# Fitting a nanobody to DNA polymerase subunit beta

How do you cover a greasy surface when charged groups sit right beside it? That is the problem posed by this site on DNA polymerase subunit beta from the TACK group. A helix mixes isoleucines with glutamates, and a strand carries an arginine among hydrophobic residues. All structures and binding outcomes here are computed, and none has been measured.

Target sequence: MQRNIPEKIIKTIERLISELSKKYKIKEVYLFGSYAKGVWIKTSDIDLVVVSDDFEGIDFMTRLDIINRIIWEKRIRPFIEVIPLTPKELEEKKKYSAVIMDAKKYWIRIL

Starting nanobody: QVQLVESGGGLVQPGRSLRLSCAASGYTLRIFETAWYRQAPGKQRELVASIDLLGRTKYADSVKGRFTISRDNGKNTVYLQMNSLKPEDTAVYYCNVVDTDYWGQGTQVTVSS

Backbone model:
Amino acid sequence: MQRNIPEKIIKTIERLISELSKKYKIKEVYLFGSYAKGVWIKTSDIDLVVVSDDFEGIDFMTRLDIINRIIWEKRIRPFIEVIPLTPKELEEKKKYSAVIMDAKKYWIRIL
Amino acid sequence: QVQLVESGGGLVQPGRSLRLSCAASGYTLRIFETAWYRQAPGKQRELVASIDLLGRTKYADSVKGRFTISRDNGKNTVYLQMNSLKPEDTAVYYCNVVDTDYWGQGTQVTVSS
């Protein structure tokens, strides 16, 4: 795993999680994608799975809209791609989602 | 290459204190959940304490009130303050980045009269 994740990327992740924690009781967060694999380049996206019971009753696209609005309003850069799931949805996606099935092999737990 | 190096173990009398350190290189502990585990001879490795990005901590029931996990992001180091040590705390203590295979070599803590 690459030891030199840029300080800016680390700070960006911290800022988003701190802001999301003001609105949601966050249960788990996983880093996946190129940063978790250690194969990132300057233009790589930051990829997170964020798990909260508080997403229950909110459809997936609405969750994305809320989170992306927070990112925009708080000027959180570079962009973080968030997959916002309930604990139940995560367990289902571990079984049936190609993206999650692959990511779980190497993802890194942040929370 | 990722390295986790534990230090601070030793032989102490019951009731005394030790502070363990887990220093990381090649890996930023600041944003990843990090834990202390321990393993006594003939026993399975058990979780002692963990700390996450938000500073939320978990403790095994057997150490609550006596042990404190903390992190110094400037030094990329996680600590375990162990107070009121008991013979039952005798073990090799390991630090680990949770849900990974990154483990230190361990540091021995022996609590004996």

Residues are numbered sequentially along each chain, not by an antibody scheme. Every edit is in the nanobody, and each variant is compared with the parent, the best design up to that point.

## R30K and I31P

This pair of CDR1 edits is disfavored by the calculation. The parent's Arg30 forms salt bridges with target Glu7 and Glu14, while Ile31 rests against target Ile10 and Glu14. The variant cannot be placed reliably. Lysine's shorter reach or proline's backbone constraint could be responsible.

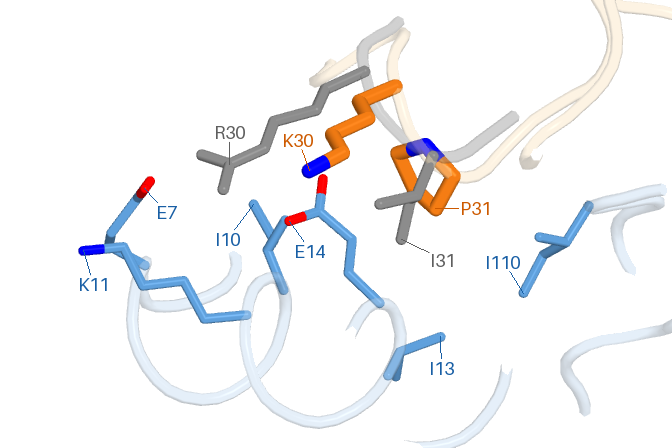
R30K and I31P overlaid on the parent's pose near target Glu7, Ile10 and Glu14, with old side chains gray, new ones orange and target residues blue. The close-ups each come from a single predicted structure, whose polar contacts are dashed; the discussion ignores those that don't recur across predictions.

## L54M

In CDR2, L54M gives a predicted loss. Leu54 lies against target Ile17 and Leu111. Methionine is also hydrophobic, though more flexible, and the model finds no dependable pose to explain the result.

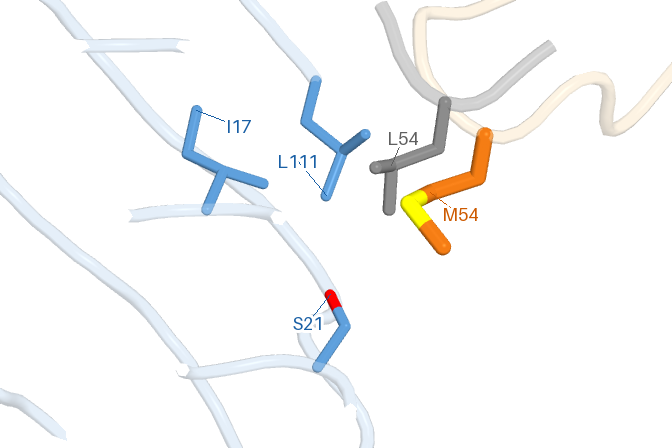
L54M beside target Ile17, Ser21 and Leu111.

## F32Y and L54M

Combining F32Y in CDR1 with L54M brings a predicted gain, making this the parent. Phe32 touches target Ile5, Leu31, Ile108 and Ile110. Tyr32 keeps Ile108, reaches Met1 and hydrogen-bonds to the backbone of Gln2, while binder Ile31 picks up Ile5 and Ile110. Met54 adds target Glu14 and Ser18 to leucine's contacts.

Since L54M alone loses ground, tyrosine makes the difference in this background, perhaps through its hydroxyl.

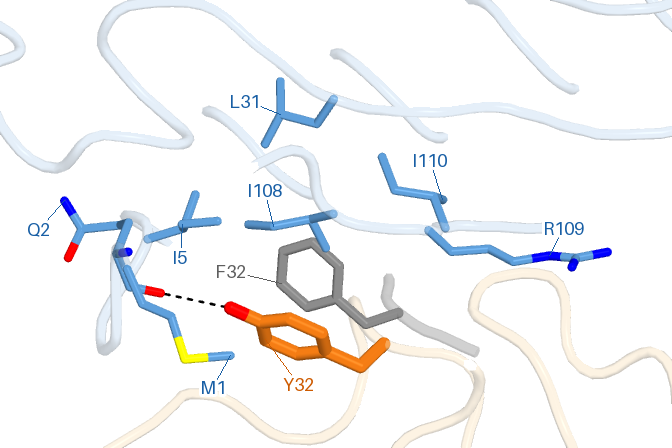
F32Y among target Met1, Gln2, Ile5 and Ile108.

## T28W and L53Y

With T28W in CDR1 and L53Y in CDR2, the design is far less likely to bind, by the model. Thr28 sits against target Ile10, and Leu53 against Glu14 and Ile110, with a backbone hydrogen bond to the latter. No convincing pose emerges, and either ring might crowd the interface.

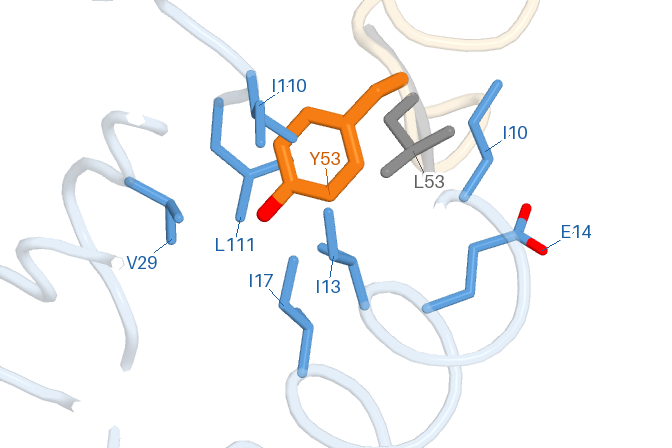
L53Y overlaid on the parent's pose near target Glu14, Ile17 and Ile110.

## L53M

For L53M, the predicted effect is negative. The binding mode becomes uncertain despite the conservative swap. Leucine's branched shape may suit the space between target Glu14 and Ile110, helping to seat its backbone hydrogen bond.

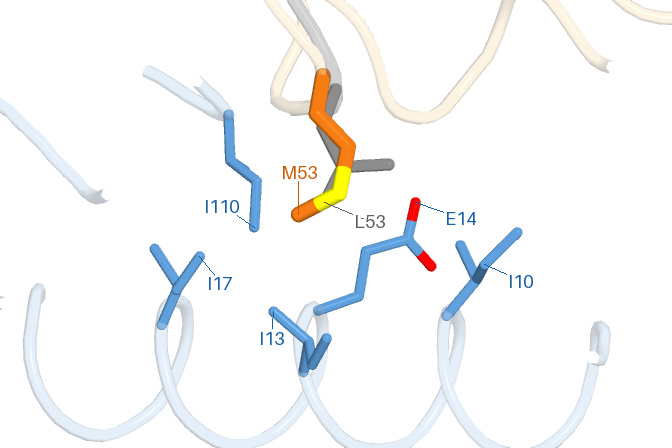
L53M beside target Glu14, Ile17 and Ile110.

## R30M and Y102D

R30M together with Y102D in CDR3 is strongly disfavored by the calculation. Methionine cannot make arginine's salt bridges, and aspartate removes the ring that touches target Met1. Either could matter, and the complex is too uncertain to inspect.

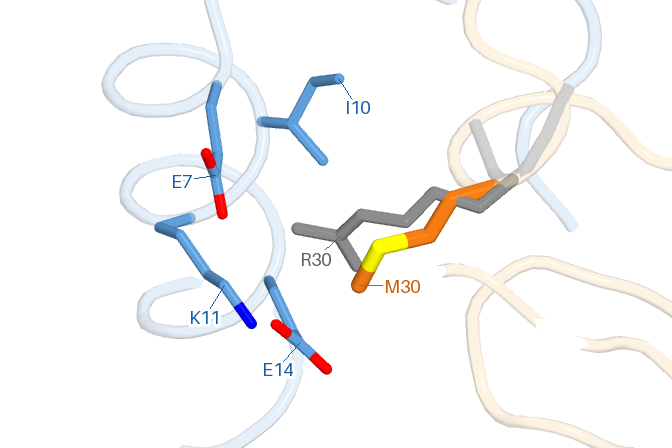
R30M near target Glu7, Ile10 and Glu14.

## T28S and Y32R

These CDR1 edits are predicted to make binding much weaker, with no trustworthy pose. Serine lacks the methyl that Thr28 can offer target Ile10. Arginine puts a charge where Tyr32 meets the nonpolar target Met1 and Ile108, a plausible mismatch.

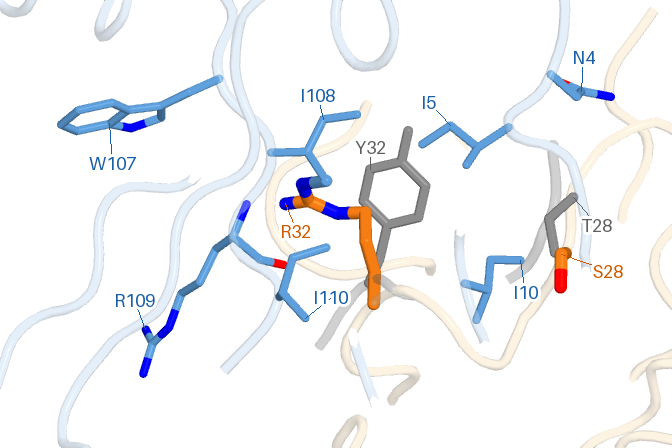
T28S and Y32R near target Asn4, Ile10 and Ile108.

## T28Q and I31W

A large predicted loss follows T28Q with I31W. The parent's Ile31 nestles among target Ile5, Ile10 and Ile110, where tryptophan may be too bulky. Glutamine also puts a longer polar group near Ile10. Without a settled pose, the cause stays open.

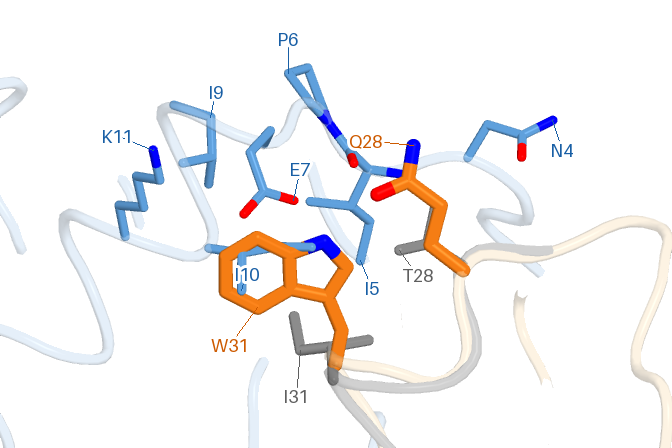
T28Q and I31W overlaid on the parent's pose near target Ile5, Glu7 and Ile10.

## I31S

The calculation heavily disfavors I31S, and the model cannot place the nanobody with confidence. Small, polar serine probably leaves the target's isoleucine cluster poorly covered. This single edit points to a need for a well-fitting hydrophobic group at position 31.

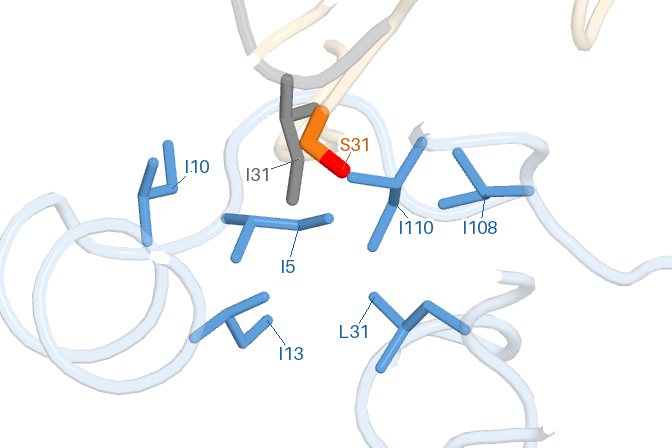
I31S overlaid on the parent's pose near target Ile5, Ile10 and Ile110.

## R30G

R30G has a strongly negative predicted effect. Glycine removes both the charge that pairs with target Glu7 and Glu14 and the chain that lies on Ile10, and it may loosen CDR1. No clear binding mode remains.

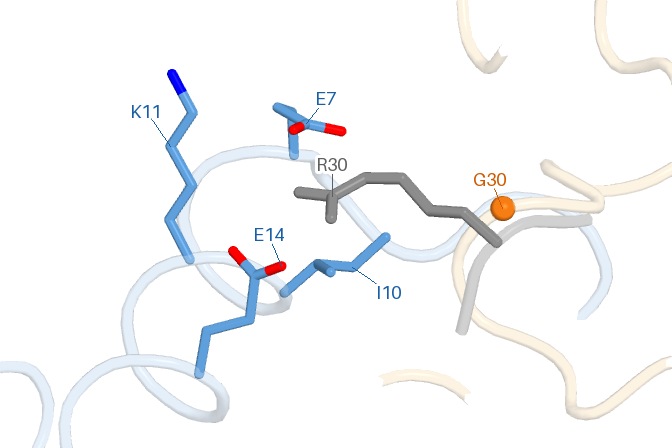
R30G near target Glu7, Ile10 and Glu14.

## Y27N and Y102R

Making Y27N in CDR1 and Y102R in CDR3 leaves the design much less likely to bind, by the model. The parent's Tyr27 and Tyr102 lean on target Arg3 and Met1, respectively. Losing these rings may unseat the target's N-terminus, though the pose is too doubtful to tell.

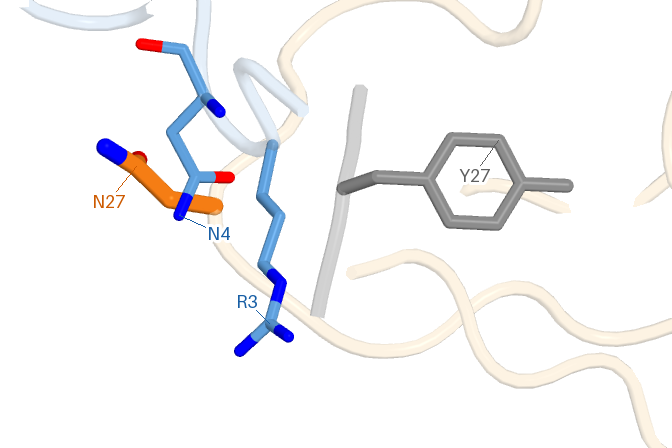
Y27N beside target Arg3 and Asn4.

## R56W and Y102M

R56W in CDR2 plus Y102M leaves predicted binding about level, and the parent stays. Trp56 keeps arginine's contact with target Leu111 but drops its hydrogen bond to the Ile26 backbone. Met102 has no lasting hold on the target, and binder Thr28 slips off Ile10. These contacts appear dispensable, unless tryptophan compensates.

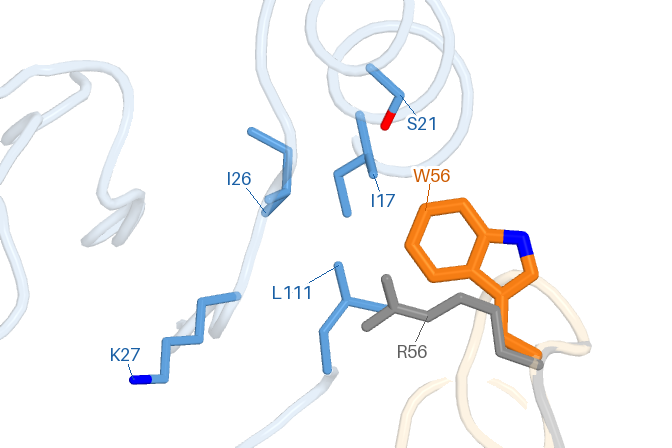
R56W near target Ile26, Lys27 and Leu111.

## R30G and Y32F

This combination is predicted to bind far more weakly and yields no reliable complex. It removes Arg30's salt bridges and the hydroxyl of Tyr32. R30G is already very costly alone, so little can be inferred about phenylalanine.

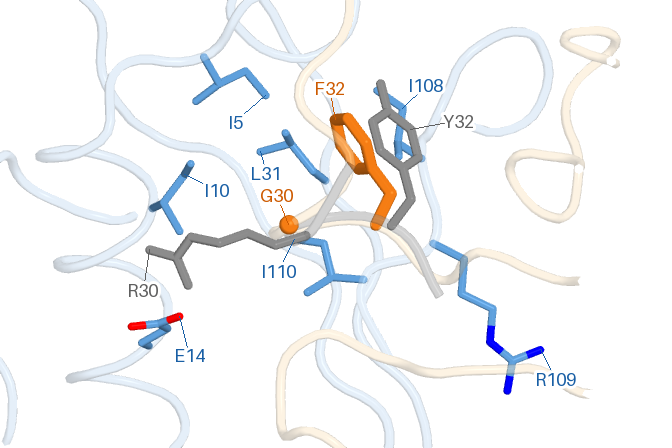
R30G and Y32F near target Ile10, Glu14 and Ile108.

## G26A and T100S

G26A in CDR1 with T100S in CDR3 is favored by the calculation, and both carry forward. Gly26 grazes target Arg3 and Asn4, and Ala26 only brushes Asn4. Neither residue at position 100 engages the target consistently. The contacts do not explain the gain.

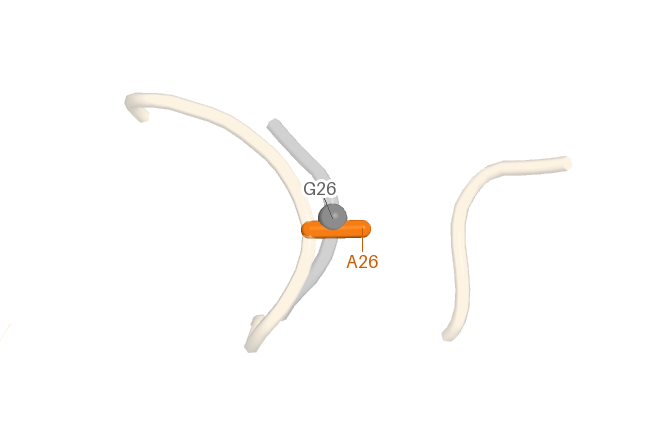
G26A, with no target residue close enough to be drawn.

## I31V and M54Y

Pairing I31V with M54Y produces a large predicted loss. Valine, one carbon shorter, may underfill the space among target Ile5, Ile10 and Ile110. Tyrosine's rigid ring may fit poorly where Met54 lies along Glu14, Ile17 and Ser18. The pose is unresolved, and neither edit can be singled out.

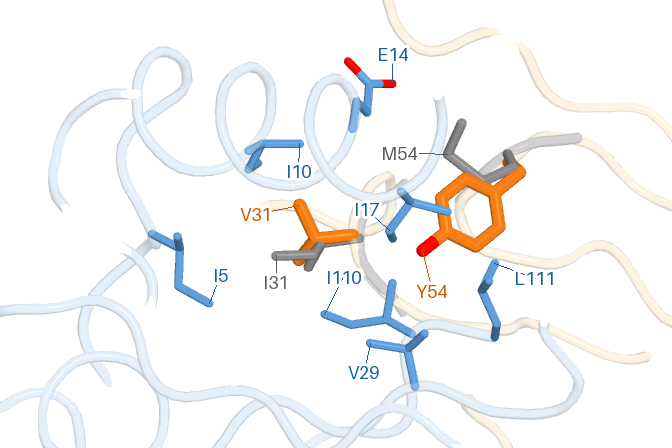
I31V and M54Y overlaid on the parent's pose near target Ile5, Ile10, Ile17 and Leu111.

## E33L

E33L in CDR1 delivers a large predicted gain and becomes the parent. Glu33 forms a salt bridge with target Arg109. Leu33 packs against that arginine instead and keeps their backbone hydrogen bond. Binder Lys58 also no longer sits close to the like-charged Arg109.

An exposed salt bridge can be worth little once the cost of shedding water is paid. Covering arginine's hydrocarbon stem may be the better bargain, helped by reduced repulsion.

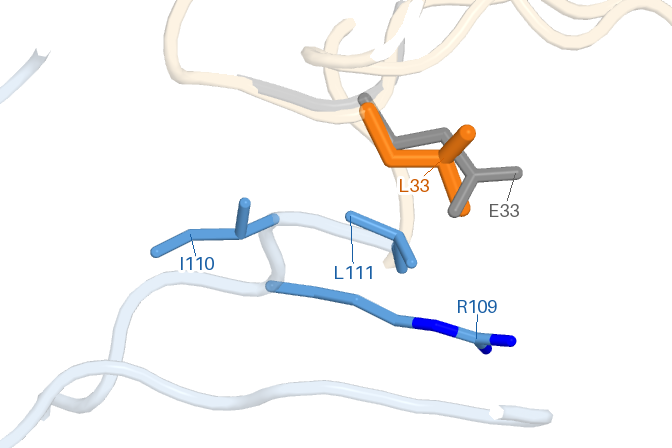
E33L beside target Arg109, Ile110 and Leu111.

## Y32I

With Y32I, the nanobody is predicted to bind much more weakly. Both side chains touch target Ile108, and in this parent tyrosine no longer shows its bond to Gln2. The changes lie nearby: binder Thr28 loses a backbone hydrogen bond to target Asn4, and Leu53 stops packing against Ile110. New contacts from binder Tyr27 to Ile108 and Leu33 to Ile110 evidently do not compensate. Tyrosine's ring may help hold its neighbors in position.

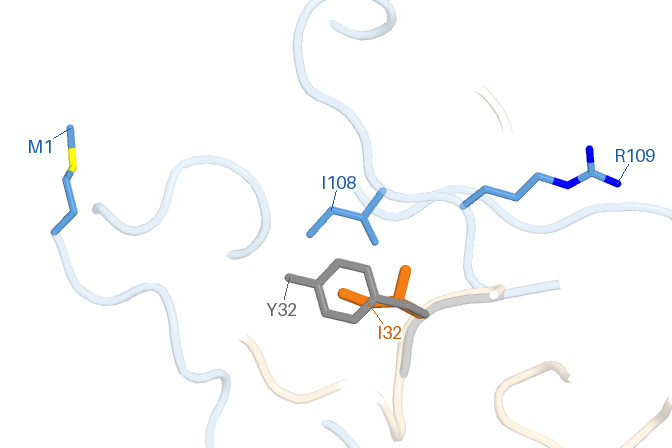
Y32I near target Met1, Ile108 and Arg109.

## The resulting design

The best design carries G26A, F32Y, E33L, L54M and T100S. The calculation strongly favors it over the start and models its interface with confidence.

Final nanobody: QVQLVESGGGLVQPGRSLRLSCAASAYTLRIYLTAWYRQAPGKQRELVASIDLMGRTKYADSVKGRFTISRDNGKNTVYLQMNSLKPEDTAVYYCNVVDSDYWGQGTQVTVSS

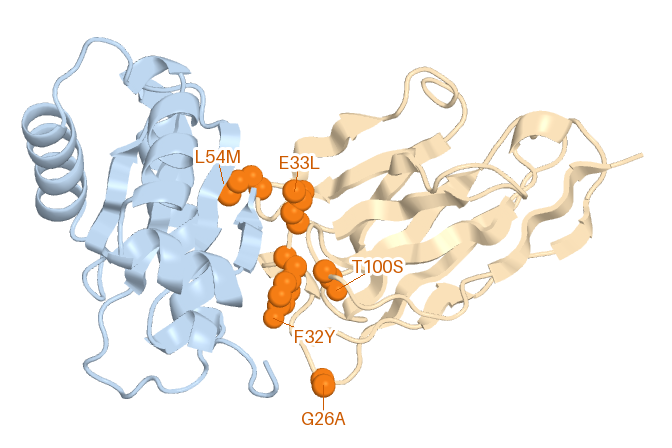
The whole final complex, with the target pale blue, the nanobody pale orange and side chains that differ from the start as orange spheres.

## What this target wants

The predictions favor an interface carried by CDR1 and CDR2. Binder Arg30 supplies a long, positive side chain for target Glu7 and Glu14, and Ile31 fills the cluster of Ile5, Ile10 and Ile110. Position 32 does best with tyrosine against Ile108, and position 33 with leucine rather than glutamate against Arg109. Branched Leu53 covers Glu14 and Ile110, while backbone hydrogen bonds from positions 33 and 53 anchor the target's strand. Met54 spans the helix and Leu111, though it is favored only alongside Tyr32.

The model argues against stripping Arg30's side chain, making position 31 small and polar, or putting isoleucine at 32 or methionine at 53. Large rings at 28, 31, 53 and 54 also look risky, though each appears only alongside another edit.